The target is a BDI-0842-like domain-containing protein from Bacteroidales, and the sequence used here may cover just one domain of it.

Target sequence: MKKILFLMTIIIAFSCGGGKTEVIGADKYIDTITGFSCEKAAVTDNGFLVIAIDADSDSGYDMLASQFLEEAKKEGVSGLKGVLIVDIKNAKFEQGAVVGKRIGKAYK

The binder is an antibody Fv, starting from these heavy and light variable domains: VH: QVQLVQSGAEVKKPGSSVKVSCKASGYTFRRSSTHWVRQAPGQGLEWIGVIVLNSGATAYNQKFKGRATITADKSTSTAYMELSSLRSEDTAVYYCARLERSSDYYGPITVVWGQGTLVTVSS VL: QIQLTQSPSSLSASVGDRVTITCSASSSVGYKYWYQQKPGKAPKAWIYKRTNLFSGVPSRFSGSGSGTDYTLTISSLQPEDFATYYCQQEGITSATFGGGTKVEIK

Predicted complex (target, then binder):
Amino acid sequence: MKKILFLMTIIIAFSCGGGKTEVIGADKYIDTITGFSCEKAAVTDNGFLVIAIDADSDSGYDMLASQFLEEAKKEGVSGLKGVLIVDIKNAKFEQGAVVGKRIGKAYK
Amino acid sequence: QVQLVQSGAEVKKPGSSVKVSCKASGYTFRRSSTHWVRQAPGQGLEWIGVIVLNSGATAYNQKFKGRATITADKSTSTAYMELSSLRSEDTAVYYCARLERSSDYYGPITVVWGQGTLVTVSS
Amino acid sequence: QIQLTQSPSSLSASVGDRVTITCSASSSVGYKYWYQQKPGKAPKAWIYKRTNLFSGVPSRFSGSGSGTDYTLTISSLQPEDFATYYCQQEGITSATFGGGTKVEIK
Repeated sequence: MKKILFLMTIIIAFSCGGGKTEVIGADKYIDTITGFSCEKAAVTDNGFLVIAIDADSDSGYDMLASQFLEEAKKEGVSGLKGVLIVDIKNAKFEQGAVVGKRIGKAYK
Repeated sequence: QVQLVQSGAEVKKPGSSVKVSCKASGYTFRRSSTHWVRQAPGQGLEWIGVIVLNSGATAYNQKFKGRATITADKSTSTAYMELSSLRSEDTAVYYCARLERSSDYYGPITVVWGQGTLVTVSS
Repeated sequence: QIQLTQSPSSLSASVGDRVTITCSASSSVGYKYWYQQKPGKAPKAWIYKRTNLFSGVPSRFSGSGSGTDYTLTISSLQPEDFATYYCQQEGITSATFGGGTKVEIK
């Protein structure tokens, strides 16, 4: 009797209906952290800063997300709904969206 | 091979400024950063800050915020670190290190260090 | 502010010994690196992202650990391994070096 394991892929969705959340000051912060403390980052159309790291685990990054969010506020980023962490190994960055498994989160 | 060549040793008086240069000879990569690190005599390594060469974005150790200024000239592949209001405690060897990351996380990271620049601050 | 405690500060060991150096961080955030430095020389990159050897690093070196603690191990110490080893951890918009471990050969 075979056990079939379904891996649920959690798609980090952008806002349906074309609504955009205005995030201010993120470009400079993204430039600072990219190639330093993460592999890639982008703001989604629905106002999340998505940060891709080279992860060792597929979960347990909520504290990391919280620290990125707090540092973003200190650096003058406003309008973020939160920070999401993905593994660079299985994430795809598209315009306004990121597709991949969320391994960490921090909401504001 | 890629090498980082730093400017020569300097002797400075307290209250003055120093500007150290770090020129990459060889290839220039778009996804690179230049770190500045210092080492006082007989002491460990101390991180000063970084510049991300593509964007010019910088980050600093809070200890040096307000005194250190890191810049780069992409056309000459040269990074600069200026430290103002010098004190005798700033006597150290100042290193640049260039870190190049692949956009592909499976690719290797390359790190190259400059030869160091001795800055002596004495009255 | 990531605090990074490296231990021991120095050690003496014989050629062929197994040597372990540890780094303990106040946070698990960020990538972790090791550097080797010989007297009068610039540091050399040794280990990146906690476990990966840089090109040219002998296979007797390894990195390991999880969470806030990570290690550099030399499985069989050689005379050319006499150096000071530094850990480094990247924070979000900062980096911190450990205090260093001076490895001396008995």

The site spans helices, loops and a strand. It includes a loop bearing F36, an acidic cluster of E39, D54 and D56, and a helical surface formed by L64, F68 and E71. At the outset, heavy H35 rests against F36, heavy R101 and light K49 and R50 form salt bridges with the acidic cluster, and light I92 lies on the helical surface.

Numbering runs sequentially along each chain and follows no antibody scheme. All structures and binding effects here are model predictions, so experiments might show something different. Each step starts from the working design, the best so far, and its replacements carry forward only if it improves on that design.

Applied to the starting design, heavy L53->P / heavy A57->F / light I92->F / light T93->N is predicted to favor binding strongly. In CDR-H2, heavy A57 reached only target T32, whereas phenylalanine also reaches F36, E71 and E75. In CDR-L3, light F92 gives up a backbone hydrogen bond to target S37 but adds L64 and Q67 to its packing. Light N93 keeps the hydrogen bond to target E71 and adds F36, while heavy 53 makes no lasting contact in either form. The rings plausibly cover more surface, although the pose shifts and no single replacement can take the credit. All four are kept.

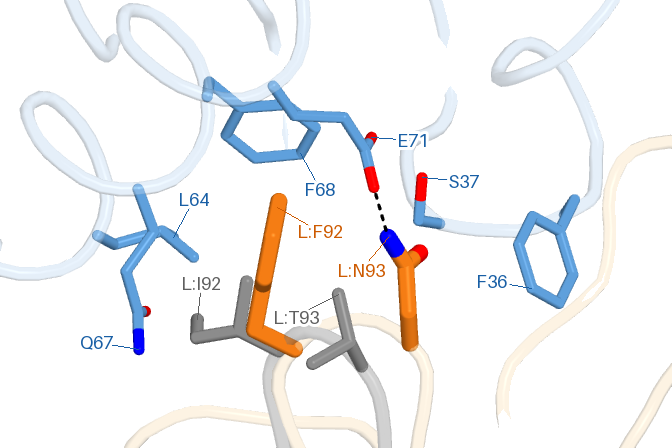
Light I92->F / T93->N near target F36, L64, F68 and E71, with the old binder laid onto the new pose, old side chains gray, new ones orange and target residues blue. Each close-up shows one of several predicted models, with close polar atoms joined by dashes; the text follows the consensus of the predictions, so the two can differ.

For binding to the target, heavy S33->N / heavy V50->W / heavy F57->W / light Y31->S is computed to be highly detrimental. The model cannot place this variant reliably. All three heavy positions touched target F36, so larger side chains may crowd it, and serine is probably too short to reproduce the hydrogen bond from light Y31 to target E39.

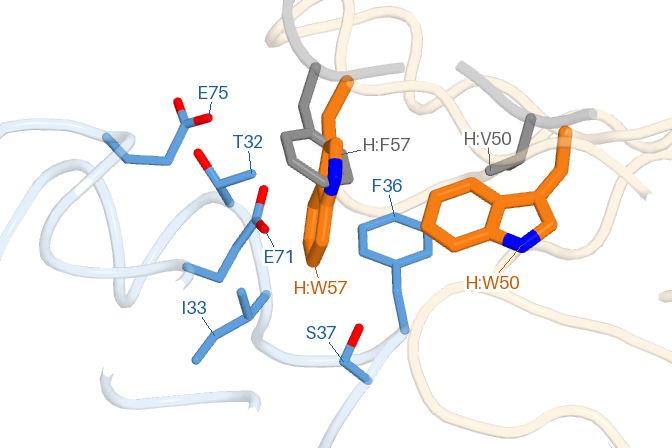
Heavy F57->W / V50->W near target T32, F36, E71 and E75.

Light N93->Y makes predicted binding much weaker. Tyrosine still lies against target F36 and finds a hydrogen bond to Y29, but it loses the one to E71. Heavy F57 also loses contact with target E71. A compact hydrogen-bond donor seems to suit this glutamate better.

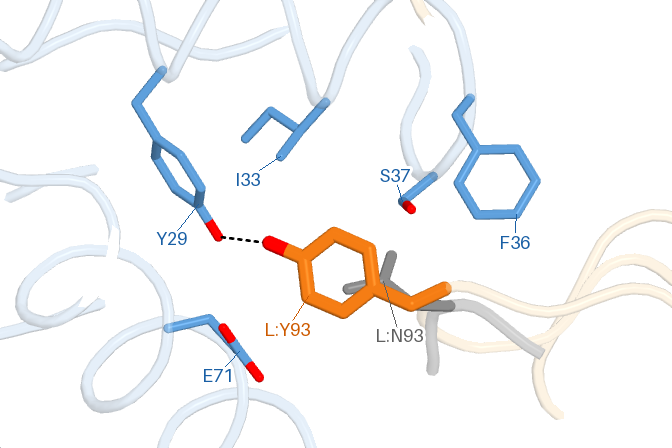
Light N93->Y near target Y29, F36 and E71.

Applied to the working design, heavy Y105->K / light S28->G / light E90->N / light F92->V strongly disfavors binding in the model. Heavy Y105 touched target E39, D54, I88 and K89, and lysine holds none of them. Light V92 no longer reaches target L64, and light G28 drops a marginal contact with D56. New hydrogen bonds from light N90 and V92 to target F36 and S37 apparently cannot offset the lost packing in the shifted pose.

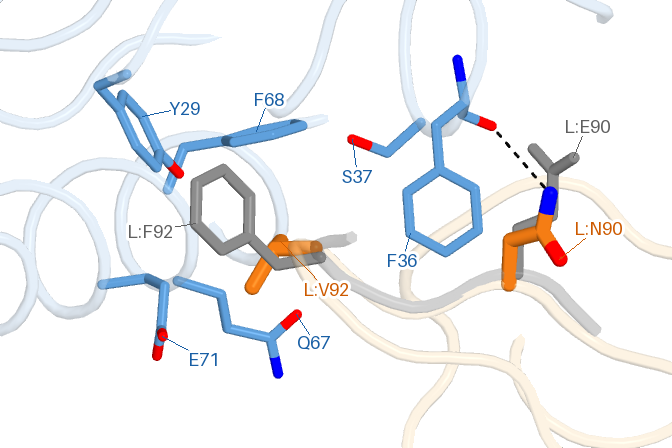
Light F92->V / E90->N near target F36, S37, F68 and E71, with the old binder laid onto the new pose.

For predicted binding, heavy T34->D is beneficial and is kept. Neither residue at this CDR-H1 position steadily touches the target, and the only change elsewhere is that heavy V52 leaves target F36. The contacts do not explain the gain.

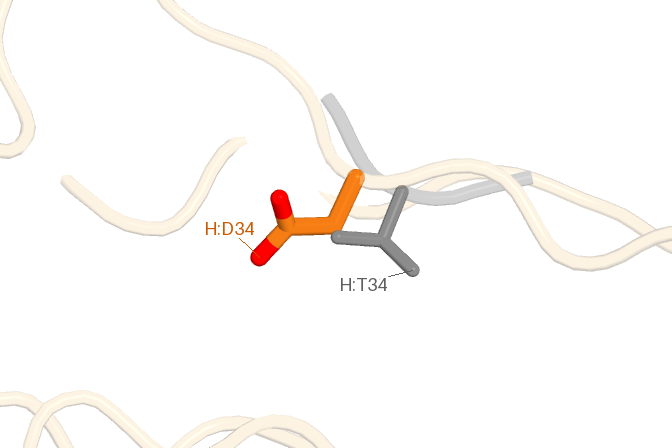
Heavy T34->D, with no target residue near enough to draw.

Heavy R30->Y / heavy S33->I / heavy R101->E / light K49->R is expected to make binding much weaker. No dependable pose emerges. Heavy R30 and R101 formed salt bridges with target D31 and E39, respectively, and heavy S33 hydrogen-bonded to the G35 backbone. Putting glutamate beside target E39 is a likely source of repulsion, though this step does not isolate it.

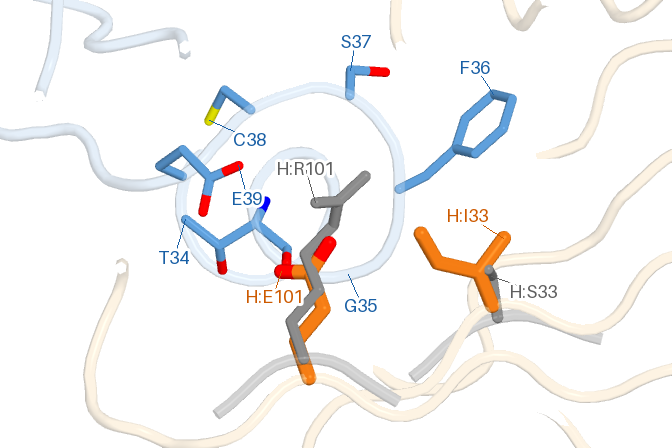
Heavy R101->E / S33->I laid onto the earlier pose, near target G35, F36 and E39.

Applied to the working design, light V29->L / G91->D is predicted to disfavor binding sharply. Light 29 trades target Y61 for L64, which light F92 stops touching. Light D91 only grazes target F36 and S37, where glycine had no stable contact. Leucine may compete with the ring for space, while aspartate adds a charge with no evident partner.

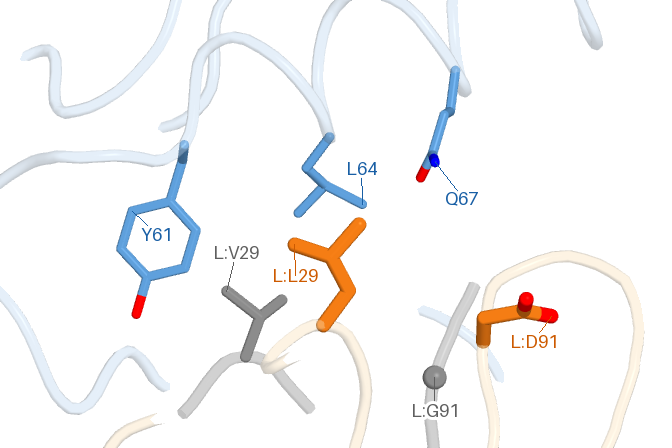
Light V29->L / G91->D with target Y61, L64 and Q67.

For modelled binding, light S94->G is very detrimental. Serine only brushed target F36, yet the variant has no trustworthy pose. That slight contact hardly accounts for the loss, but glycine's flexibility might unsettle CDR-L3.

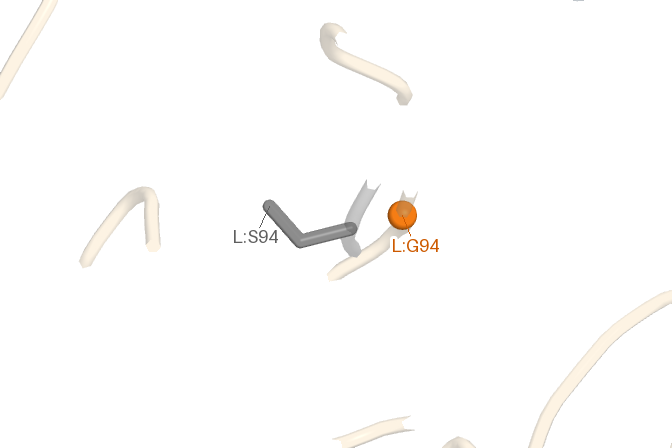
Light S94->G, with no target residue within drawing range.

Heavy Y105->D / light A95->V makes computed binding stronger, and both replacements stay. In CDR-H3, heavy 105 exchanges its contacts with target E39, D54, I88 and K89 for one with K40, whose charge complements aspartate. Neighboring heavy Y106 takes over target I88 and K89, and heavy R101 gains a hydrogen bond to the C38 backbone. Light 95 has no steady contact before or after. The CDR-H3 rearrangement is a plausible cause, though valine may contribute indirectly.

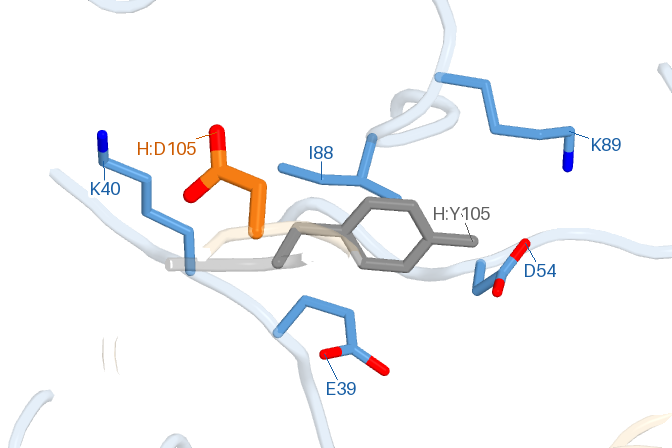
Heavy Y105->D near target E39, K40, D54, I88 and K89.

Applied to the working design, heavy R101->Q greatly disfavors predicted binding. Arginine formed a salt bridge with target E39 and hydrogen bonds to the F36 and C38 backbone. Shorter, neutral glutamine merely skims G35 and E39, and heavy S33 loses contacts too. Both charge and reach appear to matter here.

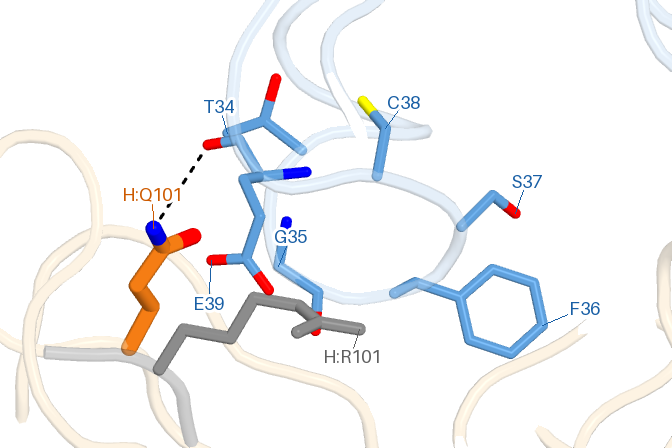
Heavy R101->Q near target G35, F36, C38 and E39.

For binding to the target, heavy S33->G / S55->T is predicted to be about neutral and is not adopted. Glycine retains the backbone-to-backbone hydrogen bond with target G35 but loses serine's other bond there and its contact with F36. Threonine preserves the contacts with target K28 and T32 and adds D31. Small gains and losses may cancel.

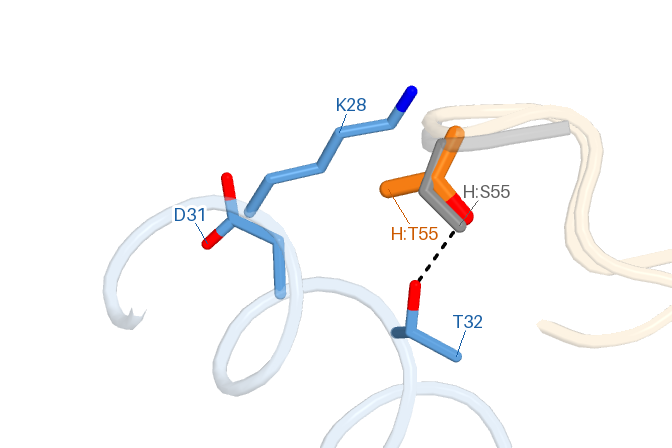
Heavy S55->T near target K28, D31 and T32.

Heavy S55->N / light K49->R makes modelled binding stronger, so both join the working design. Asparagine keeps the hydrogen bond to target T32 and adds one to the K28 backbone. Arginine retains the salt bridge to target E39 and lies against D54, though without lysine's salt bridge to it. The amide's added bond could explain the gain, but the two effects are not separated.

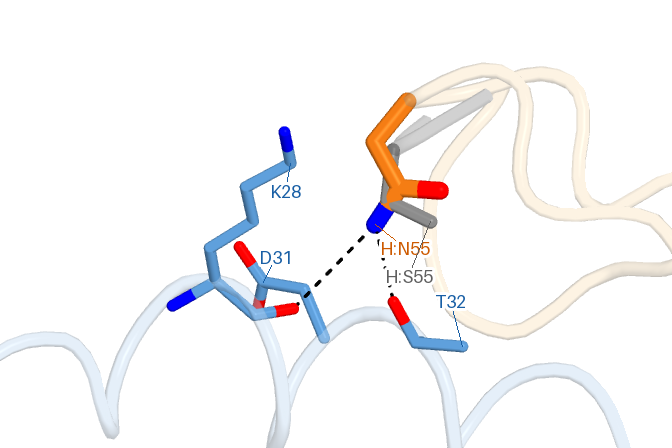
Heavy S55->N near target K28, D31 and T32.

Applied to the working design, heavy R31->V / light R49->Q is computed to disfavor binding strongly. The model finds no convincing placement. Both arginines engaged target E39, heavy R31 through a hydrogen bond to its backbone and light R49 through a salt bridge. Removing two positive charges probably reduces attraction to this acidic region.

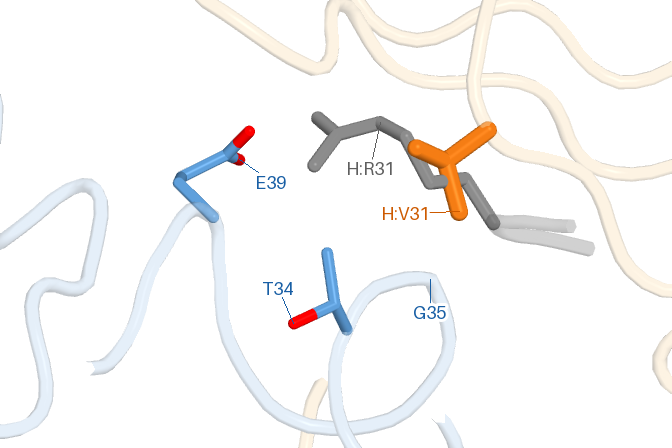
Heavy R31->V near target T34, G35 and E39.

For predicted binding, heavy F57->Y / light R49->K is detrimental. Tyrosine swaps packing against target E71 for a hydrogen bond, and lysine restores the D54 salt bridge, while heavy S33 loses its backbone-to-backbone bond with target G35. The new polar contacts may not repay the cost of shedding water.

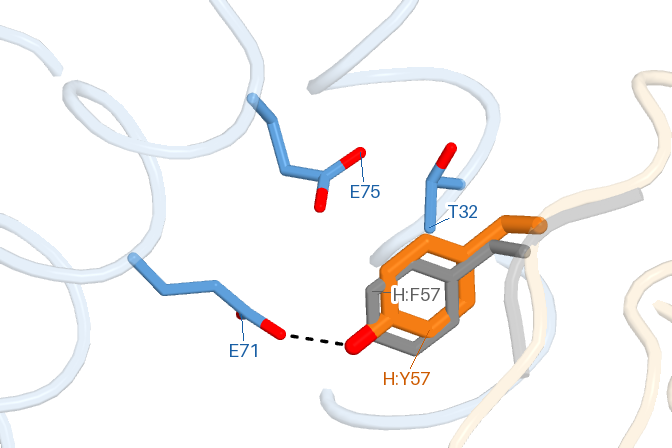
Heavy F57->Y near target T32, E71 and E75.

Heavy Y106->D / light R49->K is expected to make binding far weaker. Tyrosine lay across target E39, D54, I88 and K89 and hydrogen-bonded to D54, and aspartate holds none of these contacts. Lysine again pairs with target D54. Since the previous step shares that lysine and loses less, exchanging the ring for a negative charge beside acidic residues is the likelier main cause.

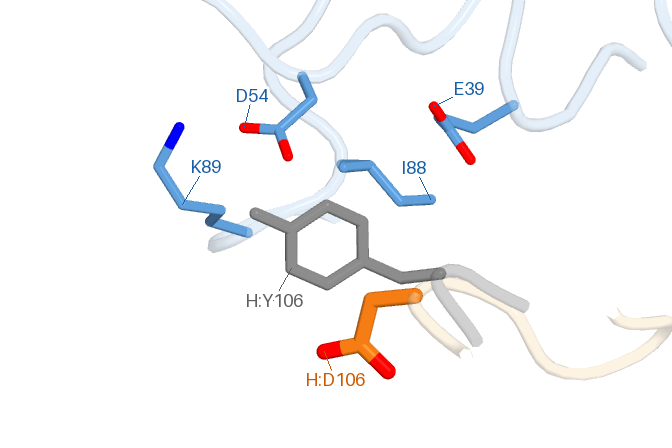
Heavy Y106->D near target E39, D54, I88 and K89.

Applied to the working design, heavy S32->L / heavy F57->L / heavy D105->W / light V29->L heavily disfavors binding in the model. The pose is too uncertain to read. The step removes heavy D105's salt bridge with target K40 and heavy F57's ring against T32, E71 and E75. It also enlarges heavy 32 near target G35 and light 29 near Y61 and L64. Any of these could contribute.

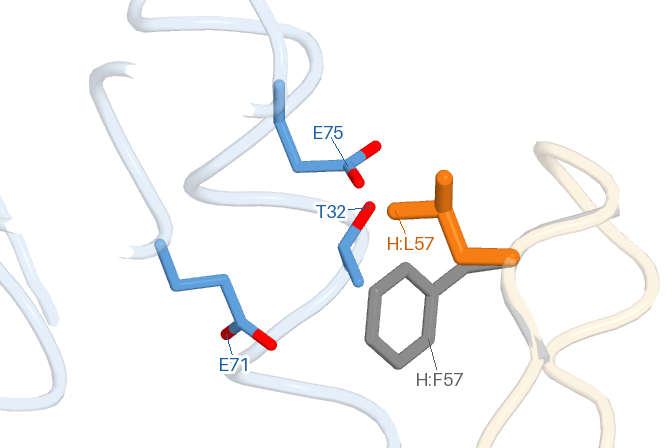
Heavy F57->L laid onto the earlier pose, near target T32, E71 and E75.

The best design overall, predicted to bind far better than the start, carries heavy T34->D / L53->P / S55->N / A57->F / Y105->D and light K49->R / I92->F / T93->N / A95->V.

Final sequences: VH: QVQLVQSGAEVKKPGSSVKVSCKASGYTFRRSSDHWVRQAPGQGLEWIGVIVPNNGFTAYNQKFKGRATITADKSTSTAYMELSSLRSEDTAVYYCARLERSSDDYGPITVVWGQGTLVTVSS VL: QIQLTQSPSSLSASVGDRVTITCSASSSVGYKYWYQQKPGKAPKAWIYRRTNLFSGVPSRFSGSGSGTDYTLTISSLQPEDFATYYCQQEGFNSVTFGGGTKVEIK

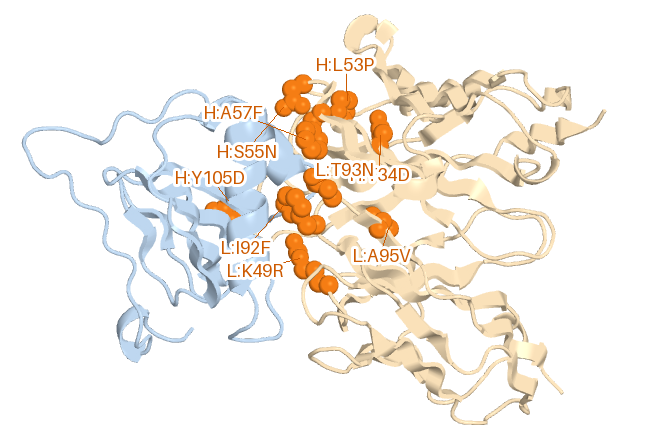
The final complex, with the target pale blue, the binder pale orange and side chains that differ from the start as orange spheres.

The predictions favor positive charge facing the target's acidic cluster: heavy R101 most clearly, with light R49 beside it at E39 and light K32 and R50 at D56. Negative charge fits at heavy 105, opposite target K40. They favor aromatic rings for broad packing, with heavy F57 and light F92 on the helices and heavy Y106 and light Y31 over target E39 and D54. Compact amides suit light 93 at target E71 and heavy 55 at K28 and T32, while heavy H35 and V50 and light E90 and V95 surround target F36. The predictions argue against neutralizing or reversing the charges facing E39, adding bulk around F36, trading heavy Y106 for an acid, or placing glycine at light 94.